# Shaping a minibinder against the sigma factor SigE

The surface this binder covers is mostly helical, with arginines at one end, a nonpolar stretch in the middle and acidic side chains toward the other end. It belongs to the ECF RNA polymerase sigma factor SigE from Myxococcota. All structures and binding outcomes here are computed, not measured.

Target sequence: MGSATRSADAEFAAAYRAHVDFVWRVLARRGVDPSALEDATQEVFVVAHRQWGAWDDRATMRAWLYGVARRVASTHHRGQRRRQRKLASLVPPEPQDLEARIEGRARLVALAQAIDSLDPVYREIFVLADIDQLTAPAIAEALGCNLNTVYTRLRRARAHVTRAMTARELDEPNQERQHAKSR

Starting binder, 71 residues: SEEEEEEEEENLEIARALAASMPLPDNPELSASRIIFFIARELRVEFSPEFQRRLRSAILEAFEAQARRRQ

The two are predicted to dock like this:
């Protein structure tokens, strides 16, 4: 039972790596909102994983994934329209706290610097996992290393990024946060 | 709308910095879309289609500049 599941998981990870970009483009072309593309892409592959035994190789993998993506996109269109109508009935973007936007941009700058400070091997694995959201098995195959190496390197990369970003937050003056309007 | 232009320039610089900090992607167009989505989520904003095109151009240029330096 476990060995059959692991074999199917390995085949699935390879399919994910081979086709995730295609699925993303299909969802985007079918109008899935950019903010939902990541979740919709994951949903396609969750559905595909659960139905993996039903697929056979007489249809191309891309034809099959296209069908799944089409159905997921249709679901996201309905939810997207409901959300858009709900937002339109509210006051347009709440006058968002300028401080919150300034803090968000500062965090993104700190993140870019933290990524840049990683050694190349840790930087690559961090980006694949936390920006591109590949699974550990997919990363292992893409990088040609074993799964234990992926987990070990990812743990160290994340600890480094967290430490670097925390150090930057401790260096910020508190009073500057309250009155950051010198421009 | 001077504040809007200043925020847009800051967001463009953030996009460039993120792209420059990352390894060169196998699919730059897809990576650019993922970076734009990531920034929008972190800032809790919805970018206009026109501004998304500006972000995409800035990110792709940063990837190309990185590729030339890595030669």
């Amino acid at each position: 039972m476990g060995s059959a599941t692991r074999s199917a998981d390995a085949e699935f990870a390879a399919a994910y790596r081979a086709h995730v970009d295609f699925v993303w483009r299909v969802l985007a072309r079918r109008g899935v909102d950019p903010s939902a593309l990541e979740d919709a892409t994951q949903e396609v592959f969750v559905v595909a994983h659960r139905q993996w035994g039903a697929w056979d190789d007489r249809a191309t993998m891309r034809a099959w994934l296209y069908g799944v993506a089409r159905r997921v996109a249709s679901t996201h269109h309905r939810g997207q329209r409901r959300r858009q109508r709900k937002l339109a009935s509210l006051v347009p973007p709440e006058p968002q706290d300028l401080e919150a936007r300034i803090e968000g941009r500062a965090r993104l700058v700190a993140l870019a610097q933290a990524i840049d400070s990683l050694d190349p091997v840790y930087r690559e694995i961090f980006v694949l996992a936390d920006i591109d959201q590949l699974t550990a098995p997919a990363i292992a195959e893409a990088l040609g290393c074993n799964l234990n190496t992926v987990y070990t390197r990812l743990r160290r990369a994340r600890a480094h990024v967290t430490r670097a970003m925390t150090a930057r937050e401790l260096d910020e003056p508190n009073q500057e946060r309250q009155h950051a309007k010198s421009r | 709308s001077e504040e809007e232009e200043e925020e847009e320039e800051e967001n463009l610089e953030i996009a460039r910095a993120l792209a420059a900090s990352m390894p060169l992607p196998d699919n730059p167009e897809l990576s650019a879309s993922r970076i734009i989505f990531f920034i929008a989520r972190e800032l809790r904003v919805e970018f206009s289609p026109e501004f998304q095109r500006r972000l995409r151009s800035a990110i792709l240029e940063a990837f190309e500049a990185q590729a030339r330096r890595r030669q």

Each step makes substitutions in the parent, the best binder so far, and is compared with it. A variant is carried forward only if it improves on the parent.

## Around target R105 and L108

Does L43→F + E7→D weaken or strengthen predicted binding? It weakens it sharply, leaving no reliable pose. In the parent, binder L43 rests against target G104, R105 and L108, and binder E7 forms a salt bridge with target R101. A ring may crowd the first site, or the shorter acid may fall short at the second.

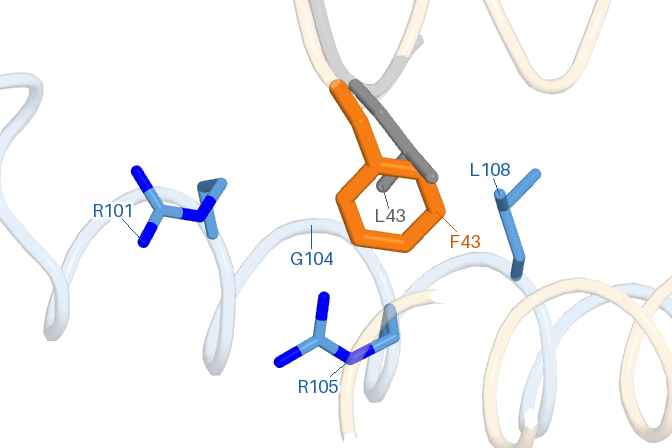
L43→F on the parent's pose near target R101, G104, R105 and L108, with the old side chain gray, the new one orange and target residues blue. Dashes in these pictures mark polar contacts in a single prediction; the text counts only contacts that most of the models share.

Is L30→H + E42→Q a predicted upgrade over the parent? No, it is a large downgrade, and the binder cannot be placed with confidence. Binder E42 lies against target L108 in the parent, while binder L30 has no lasting target contact. This step alone cannot assign the blame.

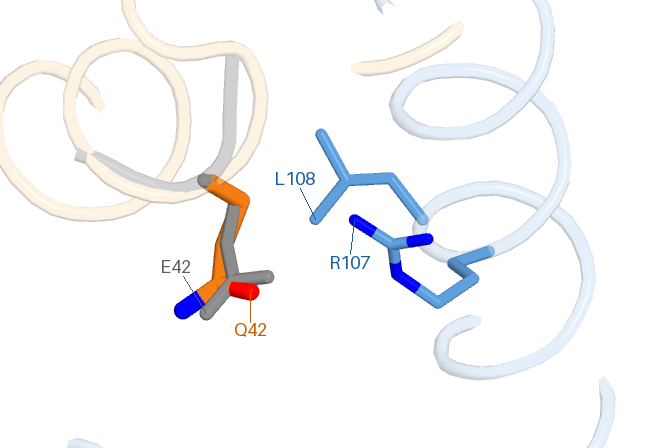
E42→Q on the parent's pose, beside target R107 and L108.

Does N11→D + F47→Y damage the modelled interface? No, binding likely benefits, and this variant becomes the parent. Binder N11 only grazes target R105, whereas D11 forms a salt bridge with it. Neither aromatic residue at binder position 47 holds a target contact. The charge pair is a plausible cause, though it is not isolated and the pose also shifts.

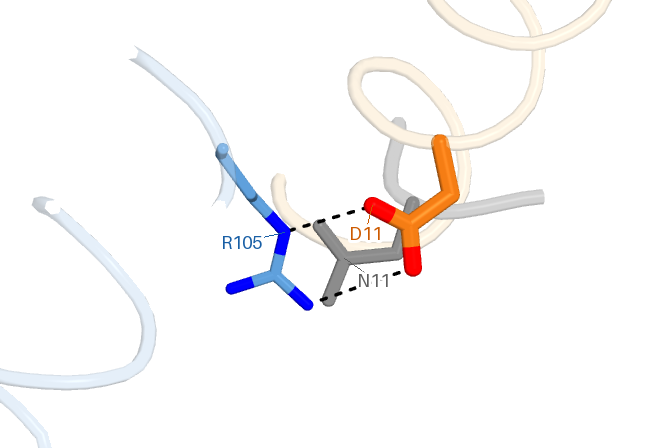
N11→D beside target R105.

Does E10→L weaken or strengthen predicted binding? Neither; it is steady. Both side chains lie against target R105, suggesting that contact matters more than charge at this helix 1 position.

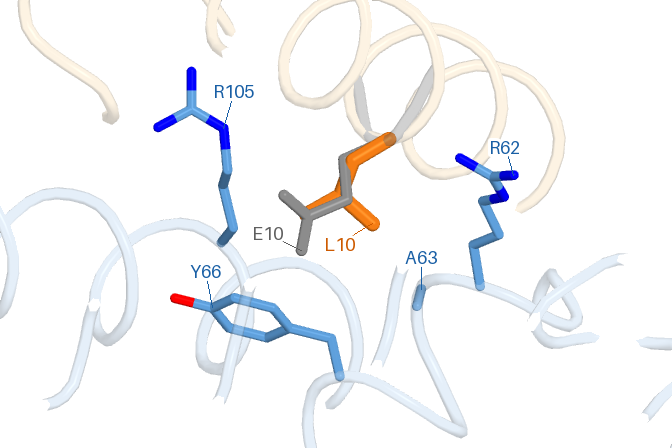
E10→L, with the parent laid onto the new pose, and target R62, A63, Y66 and R105.

Is V45→E an upgrade? No, it is predicted to be a large downgrade. The binder's loop valine brushes target R101. Glutamate instead forms a salt bridge with target R105, but the pose moves and binder E7 loses its packing on that arginine. The new charge pair may come at the expense of the existing arrangement.

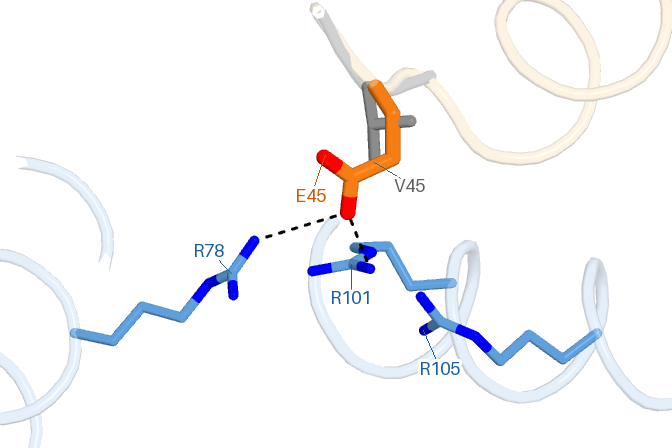
V45→E, with the parent laid onto the new pose, and target R78, R101 and R105.

## The nonpolar stretch and its edges

Does A17→V + E42→I damage the interface? Yes, predicted binding suffers. Binder V17 only skims target A112, as alanine does, and binder I42 keeps the glutamate's contact with target L108. The shifted pose even adds packing elsewhere, so the contacts do not explain the decline.

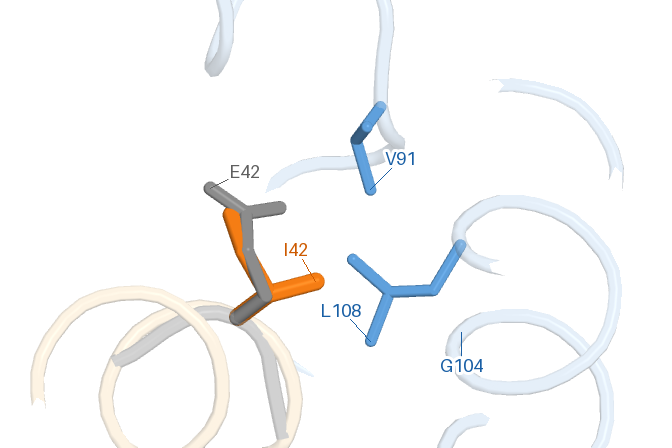
E42→I, with the parent laid onto the new pose, and target V91, G104 and L108.

Does R41→H weaken or strengthen modelled binding? It weakens it. The helix 2 arginine just reaches target Q133, and the shorter histidine keeps no regular target contact. So faint a contact is at best a partial explanation.

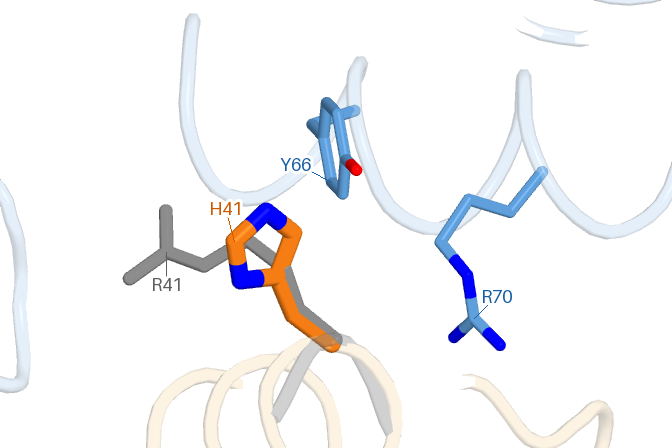
R41→H, with the parent laid onto the new pose, and target Y66 and R70.

Is A17→H + F38→M an upgrade? No, the prediction is a steep downgrade. Binder H17 settles onto target A112 and hydrogen-bonds to target D116, while binder S21 loses its contact with that aspartate. Binder M38 keeps the phenylalanine's contacts with target L111 and I131 but lets go of L108. Contacts are both gained and lost, and neither substitution can be singled out.

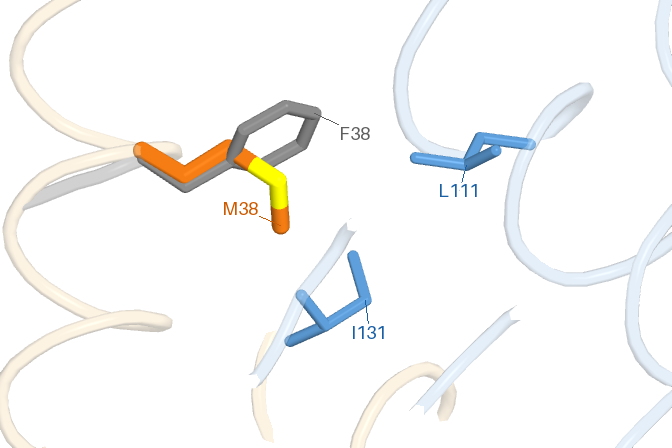
F38→M, with the parent laid onto the new pose, and target L111 and I131.

Does E10→K + E42→Q damage the interface? No, binding likely holds. Binder K10 still packs against target R105 despite bringing a like charge close, and binder Q42 retains the contact with target L108. Like leucine before it, lysine suggests that position 10 needs no acid.

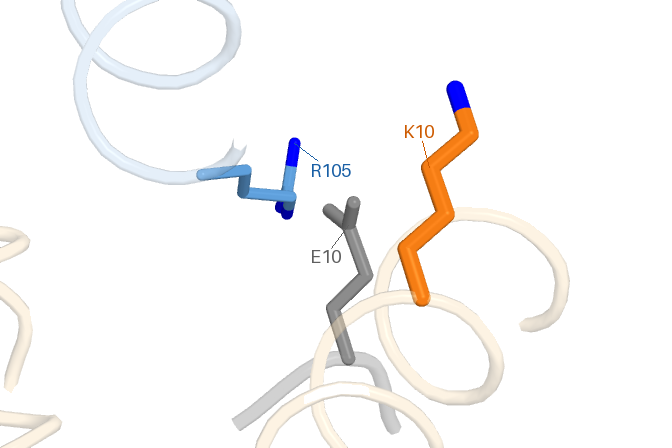
E10→K beside target R105.

Does I14→D weaken or strengthen predicted binding? It weakens it greatly, and no dependable pose emerges. Binder I14, in helix 1, nestles against target R105 and L108. Aspartate probably gives up that nonpolar packing and buries a charge, a cost that the nearby arginine does not repay.

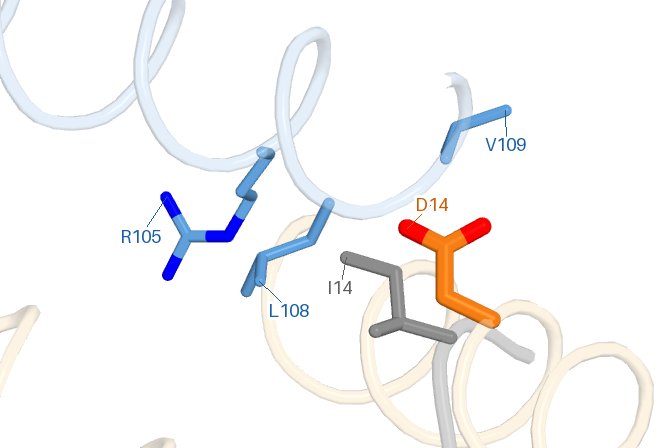
I14→D on the parent's pose, near target R105, L108 and V109.

## Toward target D116 and D132

Is N27→D + E42→Q an upgrade? No, it is a sideways move in the predictions. Binder loop position 27 stays clear of the target with either residue, and Q42 again rests on target L108. Since E42→Q is tolerated in both recent pairings, L30→H is the likelier cause of the earlier collapse, perhaps through the binder's own fold, although the parent differs.

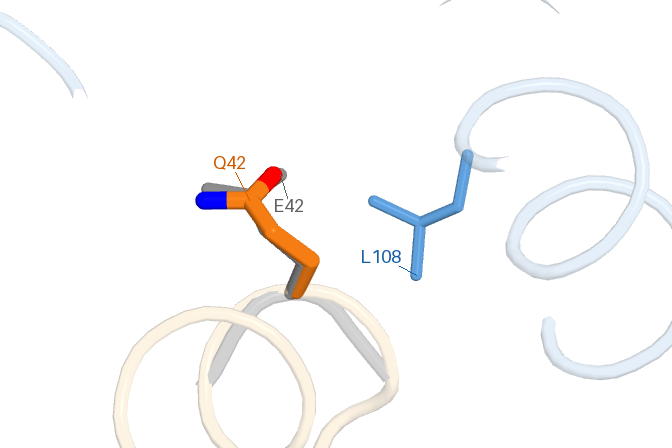
E42→Q, with the parent laid onto the new pose, beside target L108.

Does R34→K + R44→Q damage the interface? Yes, binding likely suffers. Lysine keeps the contact of binder R34 with target D132, and binder loop position 44 has no settled contact before or after. Arginine's broader hydrogen-bonding head may suit the aspartate better, but the contacts show no clear cause.

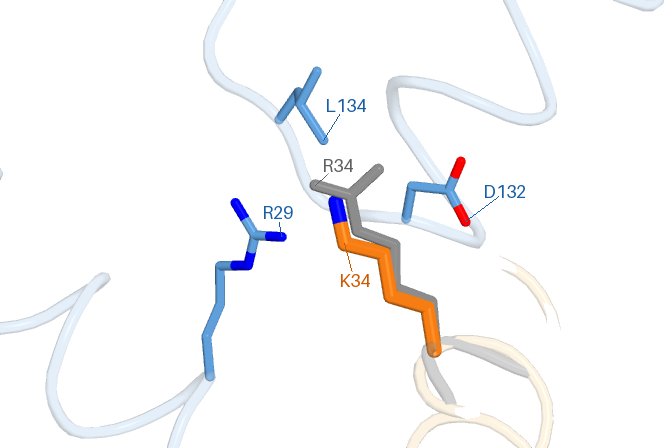
R34→K, with the parent laid onto the new pose, and target R29, D132 and L134.

Does S21→G weaken or strengthen predicted binding? It weakens it severely, with no trustworthy pose remaining. Binder S21 fits against target A112, I115 and D116. Glycine removes that small side chain and may also loosen the end of helix 1.

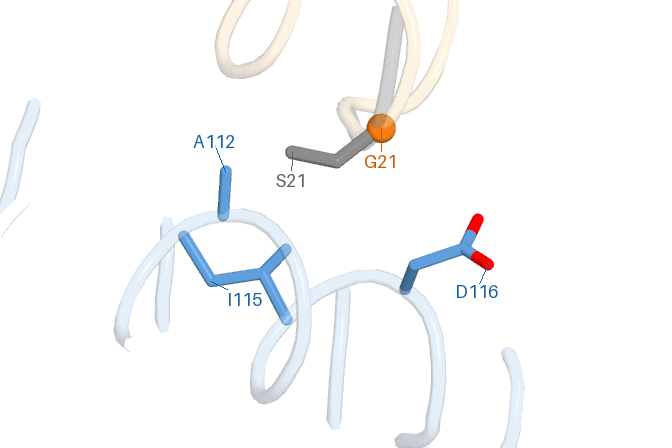
S21→G on the parent's pose, near target A112, I115 and D116.

## Helix packing and the neighbouring loop

Is A17→L + F38→I an upgrade? Yes, it is a predicted upgrade and becomes the parent. Binder L17 packs on target V109 and A112, where alanine makes only a glancing contact. Binder I38 keeps target I131 but gives up L108 and L111. As the pose adjusts, binder I39 meets target L108, binder P23 meets target V127, and binder S31 hydrogen-bonds to target D132. The pair may seat the helices better, and the credit is shared. Losing the L108 contact at position 38 is evidently not always costly.

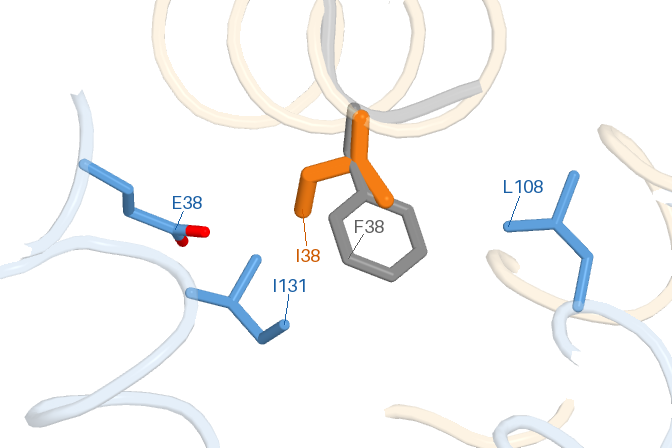
F38→I, with the parent laid onto the new pose, and target E38, L108 and I131.

Does L18→F + S21→T damage the interface? Yes, modelled binding suffers. Binder F18 adds target L108 to the leucine's contacts with L111 and A112, but binder T21 loses target A112 and I115, keeping only D116. The extra bulk may lift this end of helix 1, though either substitution could be responsible.

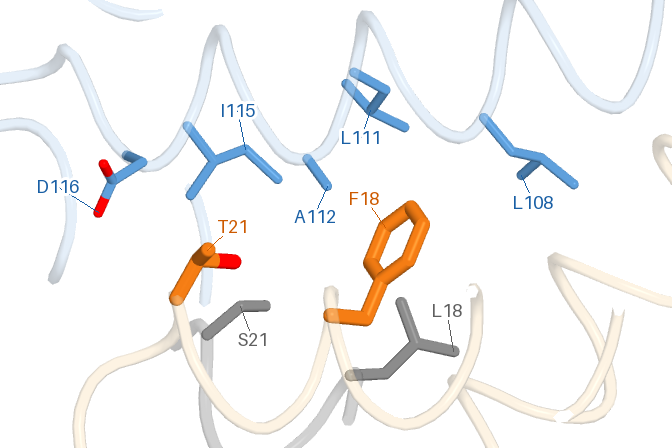
L18→F + S21→T among target L108, L111, A112, I115 and D116.

Does I14→V weaken or strengthen predicted binding? It strengthens it, and valine is carried forward. It retains the isoleucine's contacts with target R105 and L108. In the shifted pose, binder E4 gains a salt bridge with target R101, and binder E7 gains packing on target L98 and a backbone hydrogen bond with R105. A slightly smaller nonpolar side chain may let helix 1 settle closer.

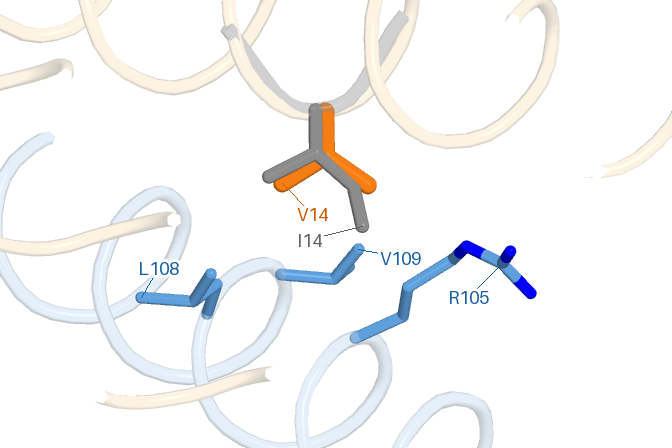
I14→V, with the parent laid onto the new pose, and target R105, L108 and V109.

Is R44→N + E46→R an upgrade? No, predicted binding stays about level. Binder N44 loses the arginine's slight contact with target A100, while binder R46 forms a salt bridge with target D39 where glutamate has no stable partner. This exchange in the binder's loop brings no net gain.

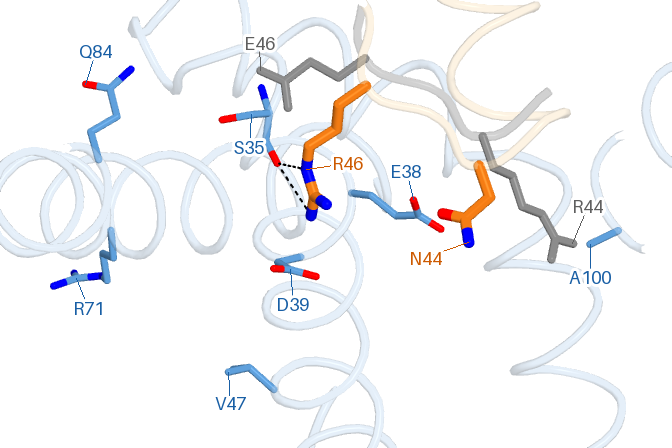
R44→N + E46→R, with target residues including E38, D39 and A100.

## What this surface wants

The best design carries N11→D + I14→V + A17→L + F38→I + F47→Y. It is predicted to bind far better than the starting binder, with a confidently modelled interface.

Final sequence: SEEEEEEEEEDLEVARLLAASMPLPDNPELSASRIIFIIARELRVEYSPEFQRRLRSAILEAFEAQARRRQ

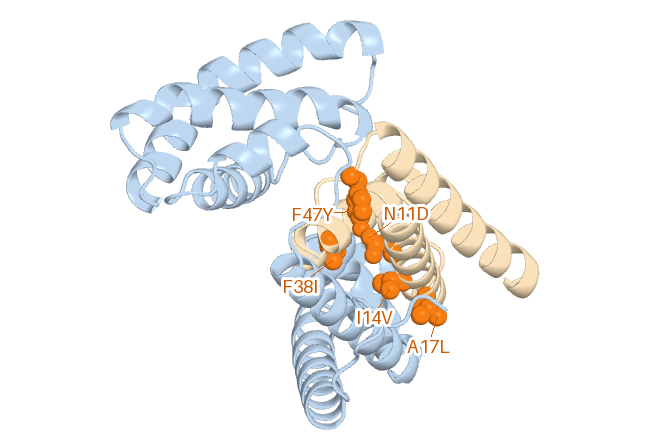
The final complex, with the target pale blue, the binder pale orange and side chains that differ from the start as orange spheres.

The predictions favor acids at binder positions 4, 7 and 11, facing target R101 and R105, while position 10 tolerates varied chemistry. Along the target's nonpolar stretch from L108 to I131, they favor modestly sized hydrophobic residues: binder V14, L18, M22, P23, I38, I39 and L43, with a small serine at 21. Binder L17 helps in combination with I38, although its own contacts do not persist in the final model. At target D132, the favored design offers hydrogen bonds from binder S31 and R34.

The predictions argue against aspartate at binder position 14, glycine at 21, histidine at 41 and glutamate at 45. Aromatic bulk at 18 or 43, histidine at 30 and lysine at 34 are also suspect, though tested only in pairs. An added salt bridge or hydrogen bond is no guarantee of better predicted binding, which appears to depend on how both helices sit on the target.